# Substitutions at a nanobody interface with a coiled coil domain-containing protein

The binder covered a long helical surface of a coiled coil domain-containing protein from Gammaproteobacteria, where acidic and amide side chains lie among lysines and small aliphatic residues. All structures and effects on binding were computed, not measured.

Target, possibly a single domain: MSKSRDQMVAAIKAQLDETNEMLDDLEKKASKASSDAQAKYEEQIAKLQKQSEEVQTKLTEMAKAGEESWRELLAEAEKMRDAFIHSINYFRSQL

Starting nanobody: QVQLVESGGGLVQPGGSLRLSCAASGIDISRNTAGWYRQAPGKQRELVARSTRHNFTDYADSVKGRFTISRDNDKSTVYLQMNSLKPEDTAVYYCNIKIRHLRSPREYDSWGQGTQVTVSS

Backbone model:
Amino acid sequence: MSKSRDQMVAAIKAQLDETNEMLDDLEKKASKASSDAQAKYEEQIAKLQKQSEEVQTKLTEMAKAGEESWRELLAEAEKMRDAFIHSINYFRSQL
Amino acid sequence: QVQLVESGGGLVQPGGSLRLSCAASGIDISRNTAGWYRQAPGKQRELVARSTRHNFTDYADSVKGRFTISRDNDKSTVYLQMNSLKPEDTAVYYCNIKIRHLRSPREYDSWGQGTQVTVSS
Repeated sequence: MSKSRDQMVAAIKAQLDETNEMLDDLEKKASKASSDAQAKYEEQIAKLQKQSEEVQTKLTEMAKAGEESWRELLAEAEKMRDAFIHSINYFRSQL
Repeated sequence: QVQLVESGGGLVQPGGSLRLSCAASGIDISRNTAGWYRQAPGKQRELVARSTRHNFTDYADSVKGRFTISRDNDKSTVYLQMNSLKPEDTAVYYCNIKIRHLRSPREYDSWGQGTQVTVSS
């Protein structure tokens, strides 16, 4: 089992955990808004939760991949992570 | 070690109701996003309902208005109330809790073993 794969899985998971903590903080702030604003934020939060799940799914695939295939999955996971972080920053700007 | 045990599935007629329960141990569900997913034979697993730790919810379009996710943090239990059941709801239903701050690079989302729901006349 590749030491490099385990290291990359751990790194992406740590970044995912940090990004999910940012999402949790934004959700807390959103939960204090008016009822009308919360309804608007609910759709955006659902999209962010879906993006988080997509990164987690790709990370799971990467962790289970063979030695020859995990590097391609790494590139996909990094792209999905970056998109998730971008979406988080956009949501933060709207609060 | 996180363990999730689903219960409450069974055979029910169209229009009936079931309440699924997911007993969680080894994790504080009040700090985690929880969800219900389902998988019918030959199909991909799909989201049914999700509840964030701040009570934002998300439902699949096919179940909106019929299903309700809830949780009882004191009992460490996540629920799915399923009303107005249809044959299309037939699937194995899985509880999921998103795990944060892994101790190992191989830890993932926590999943239960699933509970079968069959809606048939």

Numbering is sequential along each chain. Each variant was made from, and compared with, the best design so far, called the template.

## H54Y/R106G

Computed binding fell sharply with H54Y/R106G. In CDR2, His54 had hydrogen-bonded to the backbone of target Asp24 and rested against Glu27 and Lys28, while Arg106 in CDR3 only grazed target Ala63. The variant could not be placed reliably, and neither substitution could be singled out.

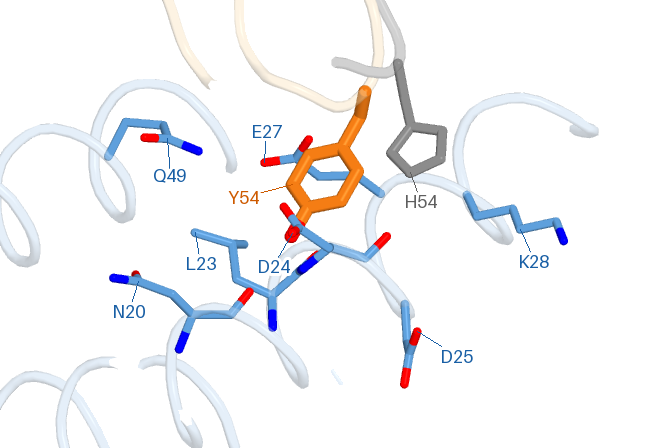
H54Y overlaid on the template pose near target Asp24, Glu27 and Lys28, with the old side chain gray, the new orange and the target blue. Throughout, dashed lines are the polar contacts of just the one model drawn; the description keeps to bonds found in a majority of the models.

## R50Q/H54A/F56T

R50Q/H54A/F56T was predicted to impair binding severely. In CDR2, Arg50 had formed a salt bridge with target Glu53, and Phe56 had lain across a patch including target Ala30, Ser31, Glu42 and Ile45. No dependable complex emerged, plausibly because a charge and two rings were removed together.

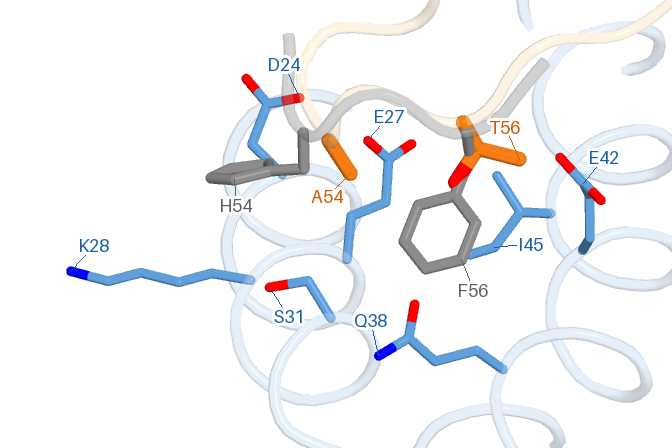
F56T and H54A overlaid on the template pose near target Glu27, Lys28 and Ile45.

## F56M/R100H/R106E

F56M/R100H/R106E was expected to hurt greatly. Besides replacing the Phe56 ring and reversing the charge at 106, it removed the CDR3 arginine that paired with target Glu21 and Asp24. Shorter, mostly neutral histidine would probably replace those salt bridges poorly, but the pose was unresolved.

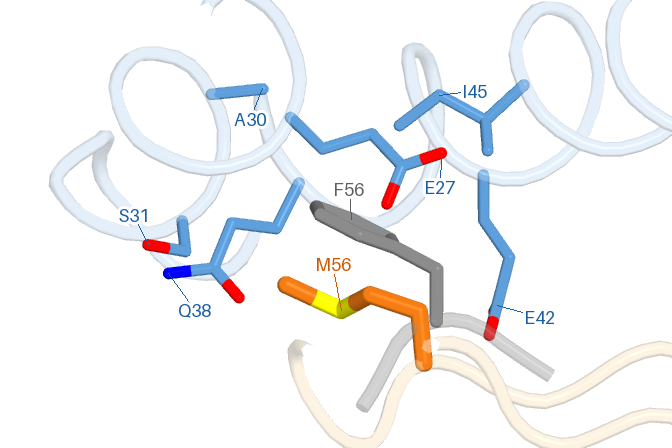
F56M overlaid on the template pose near target Ala30, Ser31 and Ile45.

## I99K

I99K alone was expected to reduce affinity drastically. Ile99 in CDR3 had no steady target contact, so contacts did not explain why the variant lacked a credible pose. Lysine may have disturbed the loop's shape.

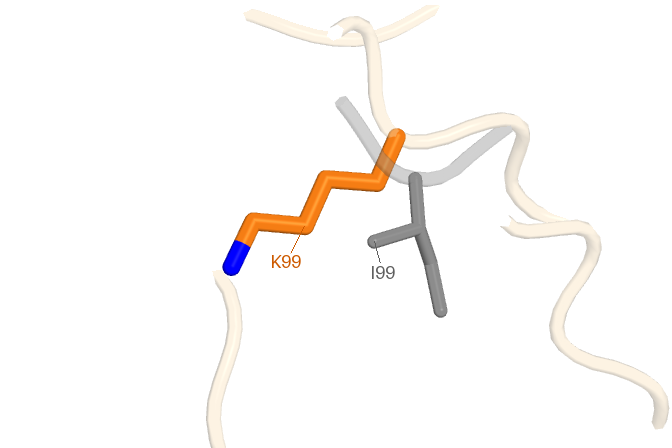
I99K overlaid on the template pose, with no target residue close enough to draw.

## H54Y/I99P

H54Y/I99P was predicted to improve binding and became the template. Tyr54 lost the histidine's hydrogen bond but stayed against target Glu27 and Lys28, and the Pro99 backbone gained a bond to target Gln56. Binder Thr33 and the Arg100 backbone also bonded to target Gln49 and Asn20, respectively.

Proline may have stiffened CDR3 favorably, although the credit could not be divided. Tyr54 was evidently tolerable here, casting suspicion on R106G in the earlier pair.

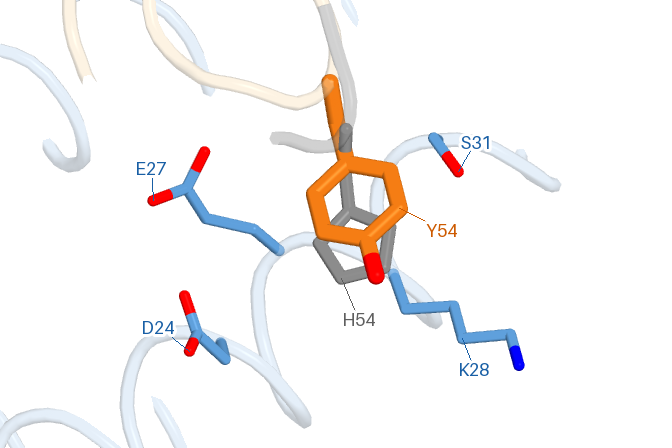
H54Y beside target Asp24, Glu27, Lys28 and Ser31.

## P99T

With P99T, computed binding went down steeply. The proline backbone had bonded to target Gln56, whereas the threonine variant found no convincing pose. Since threonine offers the same carbonyl, proline's restraint on the loop was probably what mattered.

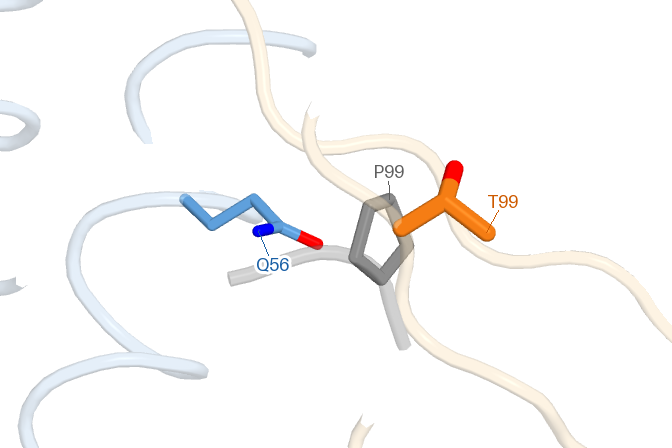
P99T overlaid on the template pose near target Gln56.

## H101Y

H101Y was expected to enhance affinity and was carried forward. The larger CDR3 ring kept the histidine's contacts with target Asp17 and Glu21 and reached Asn20 as well. Nearby, the Arg100 backbone bonded to target Gln56 and binder Leu102 met target Leu59, suggesting a better-seated loop.

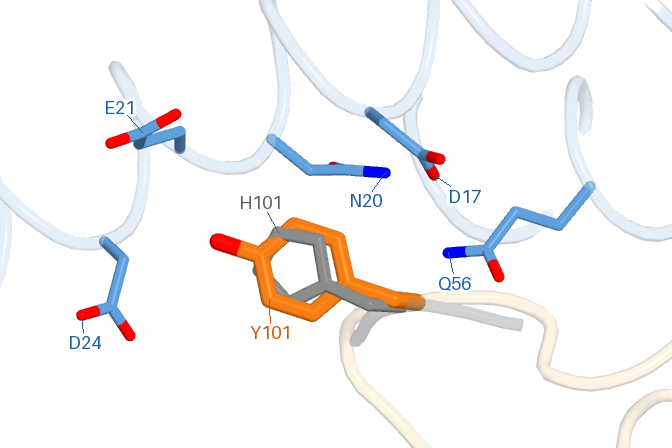
H101Y beside target Asp17, Asn20 and Glu21.

## T33N/R50N/Y101R

T33N/R50N/Y101R was predicted to impair binding heavily. Asn33 in CDR1 kept the hydrogen bond to target Gln49 without threonine's close fit, and Asn50 lost the salt bridge to target Glu53. Arg101 paired with target Glu21 but left Asn20. The new charge pair apparently could not offset the combined losses.

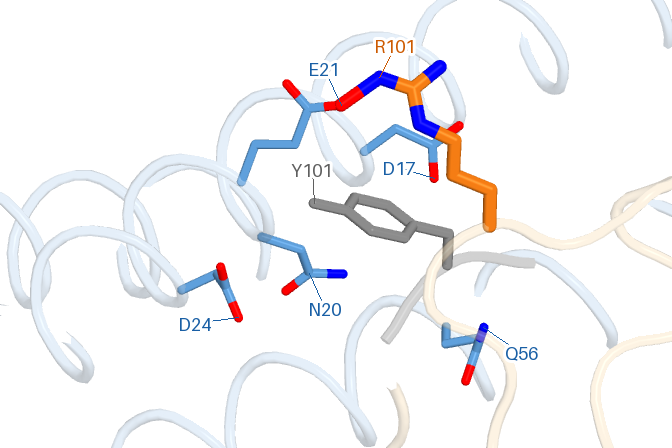
Y101R beside target Asp17, Asn20 and Glu21.

## N55G/F56N/Y101G

A large drop in computed binding followed N55G/F56N/Y101G. Asn55 in CDR2 had only brushed target Glu42, but Phe56 and Tyr101 had each covered a broad patch. Losing both rings probably explained the absence of a trustworthy pose.

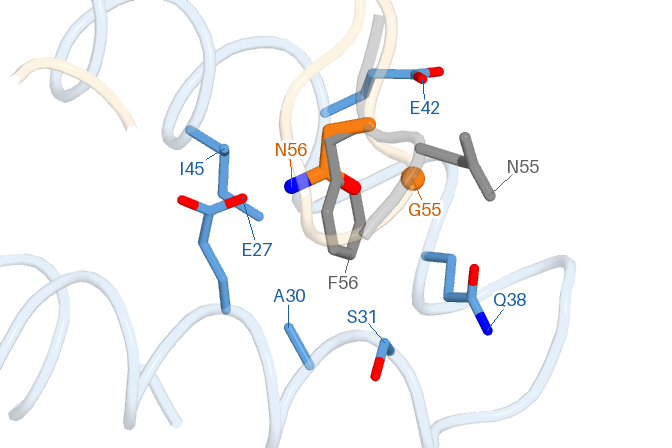
F56N and N55G overlaid on the template pose near target Ser31, Glu42 and Ile45.

## R100Y/Y108F

R100Y/Y108F was expected to hurt. Arg100 had lain along target Asn20 and Leu23, forming salt bridges with Asp24 and Glu27, whereas Tyr100 merely skimmed the surface. The CDR3 ring at 108 stayed on target Gln56 and shifted from Glu53 to Thr60. Lost charge pairing seemed the likelier cause.

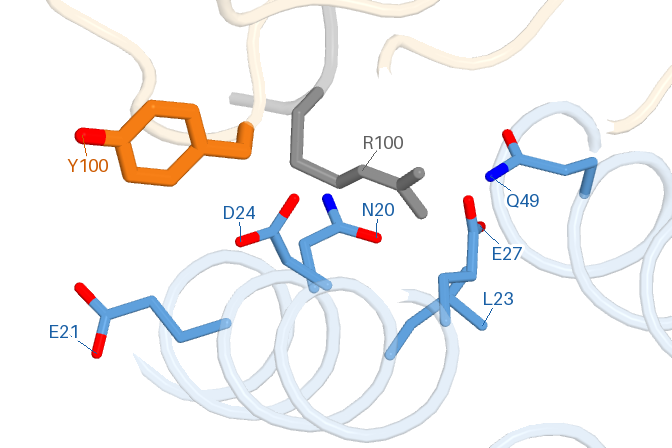
R100Y near target Asn20, Leu23, Asp24 and Glu27.

## R50F/Y101S

R50F/Y101S was expected to reduce affinity greatly. Phe50 lay against target Ala46, Gln49 and Lys50 but could not pair with Glu53. Ser101 replaced the ring's broad contact with a hydrogen bond to target Asp17, and binder Leu102 left target Gln56 and Leu59. Either substitution could have been responsible.

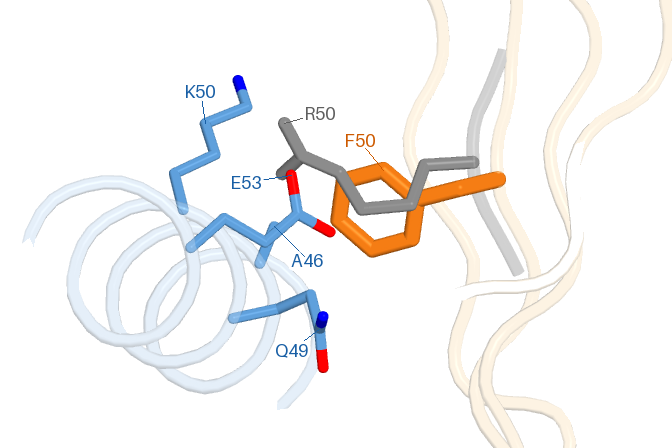
R50F beside target Ala46, Gln49, Lys50 and Glu53.

## T52I/T57S/L102Q

Computed binding went up with T52I/T57S/L102Q, making it the template. In CDR2, Ile52 gave up threonine's hydrogen bond to target Glu27 for nonpolar contact with Ile45 and Ala46, while Ser57 preserved the bonds to target Glu42. In CDR3, Gln102 kept a backbone bond to target Lys13 and traded contact with Gln56 and Leu59 for a hydrogen bond to Thr60. Binder Tyr101 also gained bonds to target Asp24 and the Glu21 backbone.

Both Ile52 and Gln102 appeared to suit their neighbors, but neither was tested alone.

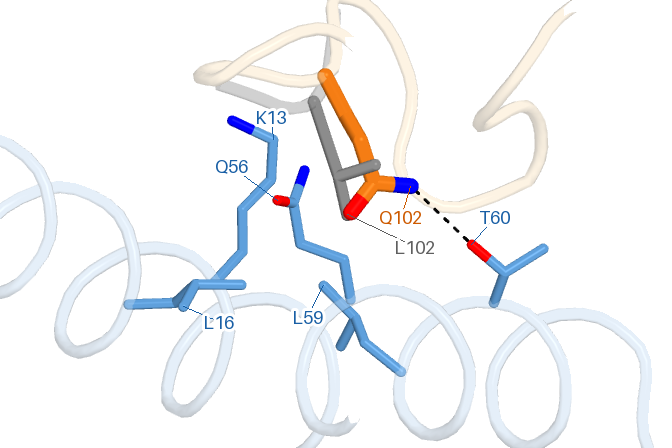
L102Q beside target Lys13, Leu59 and Thr60.

## Y54S/Y108W

Y54S/Y108W was predicted to impair binding markedly. Tyr54 had covered target Glu27, Lys28 and Ser31, and Tyr108 had hydrogen-bonded to target Gln56 while lying against Thr57. Serine may have been too small or tryptophan too bulky, but no reliable complex was available to show which.

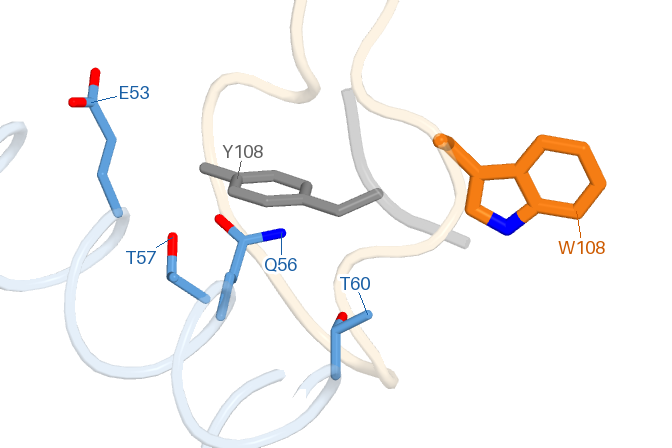
Y108W overlaid on the template pose near target Gln56 and Thr57.

## D58G/R106Y

D58G/R106Y left computed binding essentially unchanged and was not adopted. Glycine nearly abolished the contact that Asp58 in CDR2 made with target Ala46. Arg106 had bonded to the backbone of target Ala63, close to the like charge of Arg5. Tyr106 instead rested on Ala63 and bonded to target Asp6. The effects may have been small or offsetting.

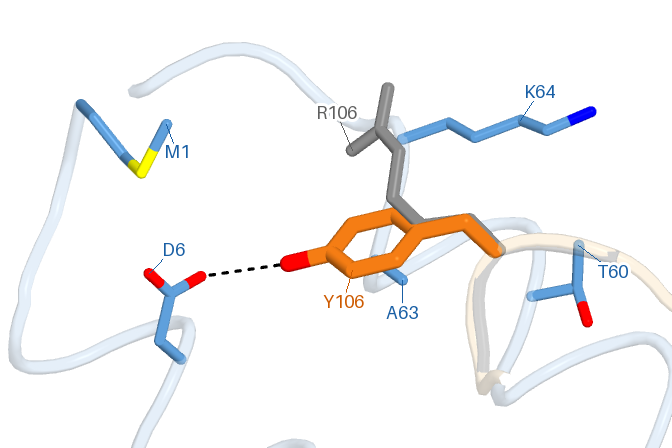
R106Y beside target Asp6 and Ala63.

## T33K

T33K was expected to hurt badly. Thr33 had fitted against target Gln49 and hydrogen-bonded to it, whereas the lysine variant had no well-defined pose. A long, charged side chain may have been hard to accommodate there.

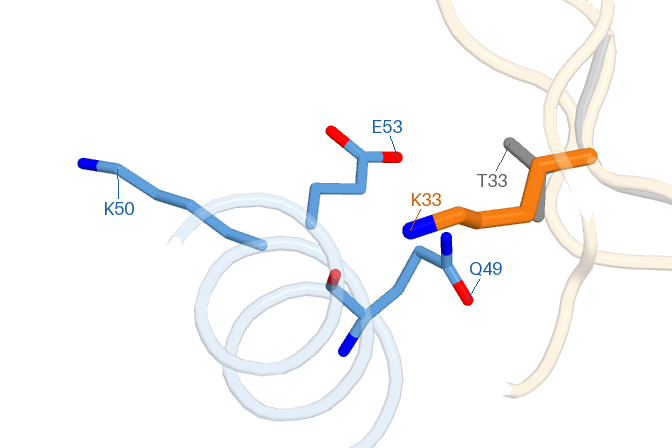
T33K overlaid on the template pose near target Gln49, Lys50 and Glu53.

## F56L

Computed binding dropped sharply with F56L. Phe56 had spanned target Ala30, Ser31, Glu42 and Ile45, and the leucine variant could not be positioned with confidence. This isolated substitution suggested that the patch needed a broad, flat ring as well as hydrophobicity.

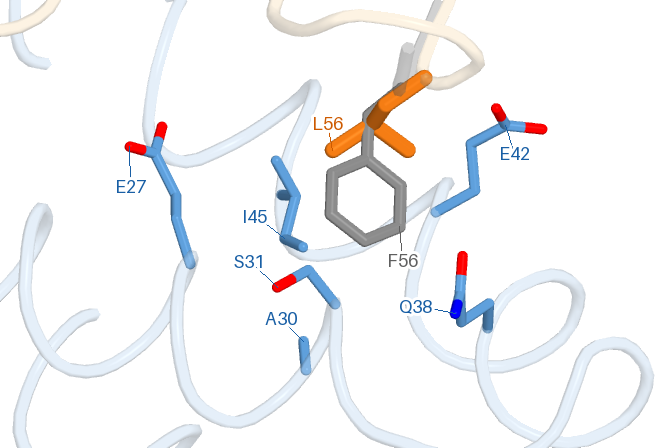
F56L overlaid on the template pose near target Ala30, Ser31, Glu42 and Ile45.

## R50Y

R50Y was predicted to make little difference, so the template stood. Tyrosine replaced the salt bridge to target Glu53 with a hydrogen bond, stayed against Lys50 and reached Gln49, while binder Asp58 gained a salt bridge to target Lys50. A positive charge at 50 therefore seemed dispensable when other contacts compensated.

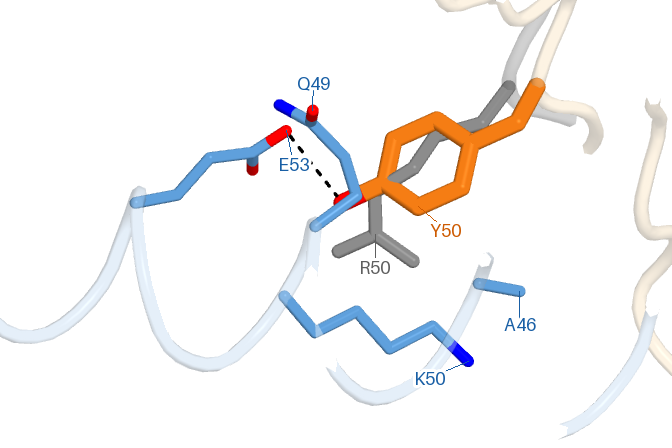
R50Y beside target Gln49, Lys50 and Glu53.

## What the predictions favored

The best design carried T52I/H54Y/T57S/I99P/H101Y/L102Q and was predicted to bind far better than the starting nanobody, with a confidently modelled interface.

Final nanobody: QVQLVESGGGLVQPGGSLRLSCAASGIDISRNTAGWYRQAPGKQRELVARSIRYNFSDYADSVKGRFTISRDNDKSTVYLQMNSLKPEDTAVYYCNIKPRYQRSPREYDSWGQGTQVTVSS

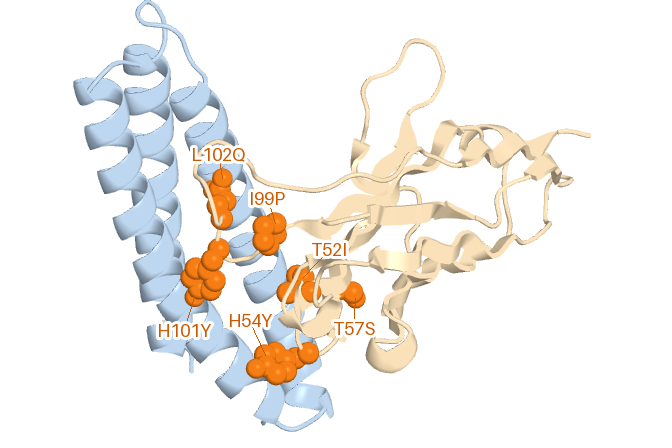
The final complex, with the target pale blue, the binder pale orange and the substituted side chains as orange spheres.

Single substitutions gave the firmest guidance. The predictions favored phenylalanine at binder position 56 over target Ala30 and Ile45, tyrosine at 101 along target Asp17, Asn20 and Glu21, and proline at 99, probably to shape CDR3. They also favored compact threonine at 33 against target Gln49, and a long hydrogen-bond donor at 50, arginine or tyrosine, to reach target Glu53.

Combined substitutions gave weaker support to Arg100 facing target Asp24 and Glu27, nonpolar Ile52 near target Ile45, polar Gln102 near target Thr60, and tyrosines at 54 and 108. The changes to avoid were lysine at 33, lysine or threonine at 99, removal of the ring at 56 and, less certainly, loss of the charge at 100 or the ring at 101.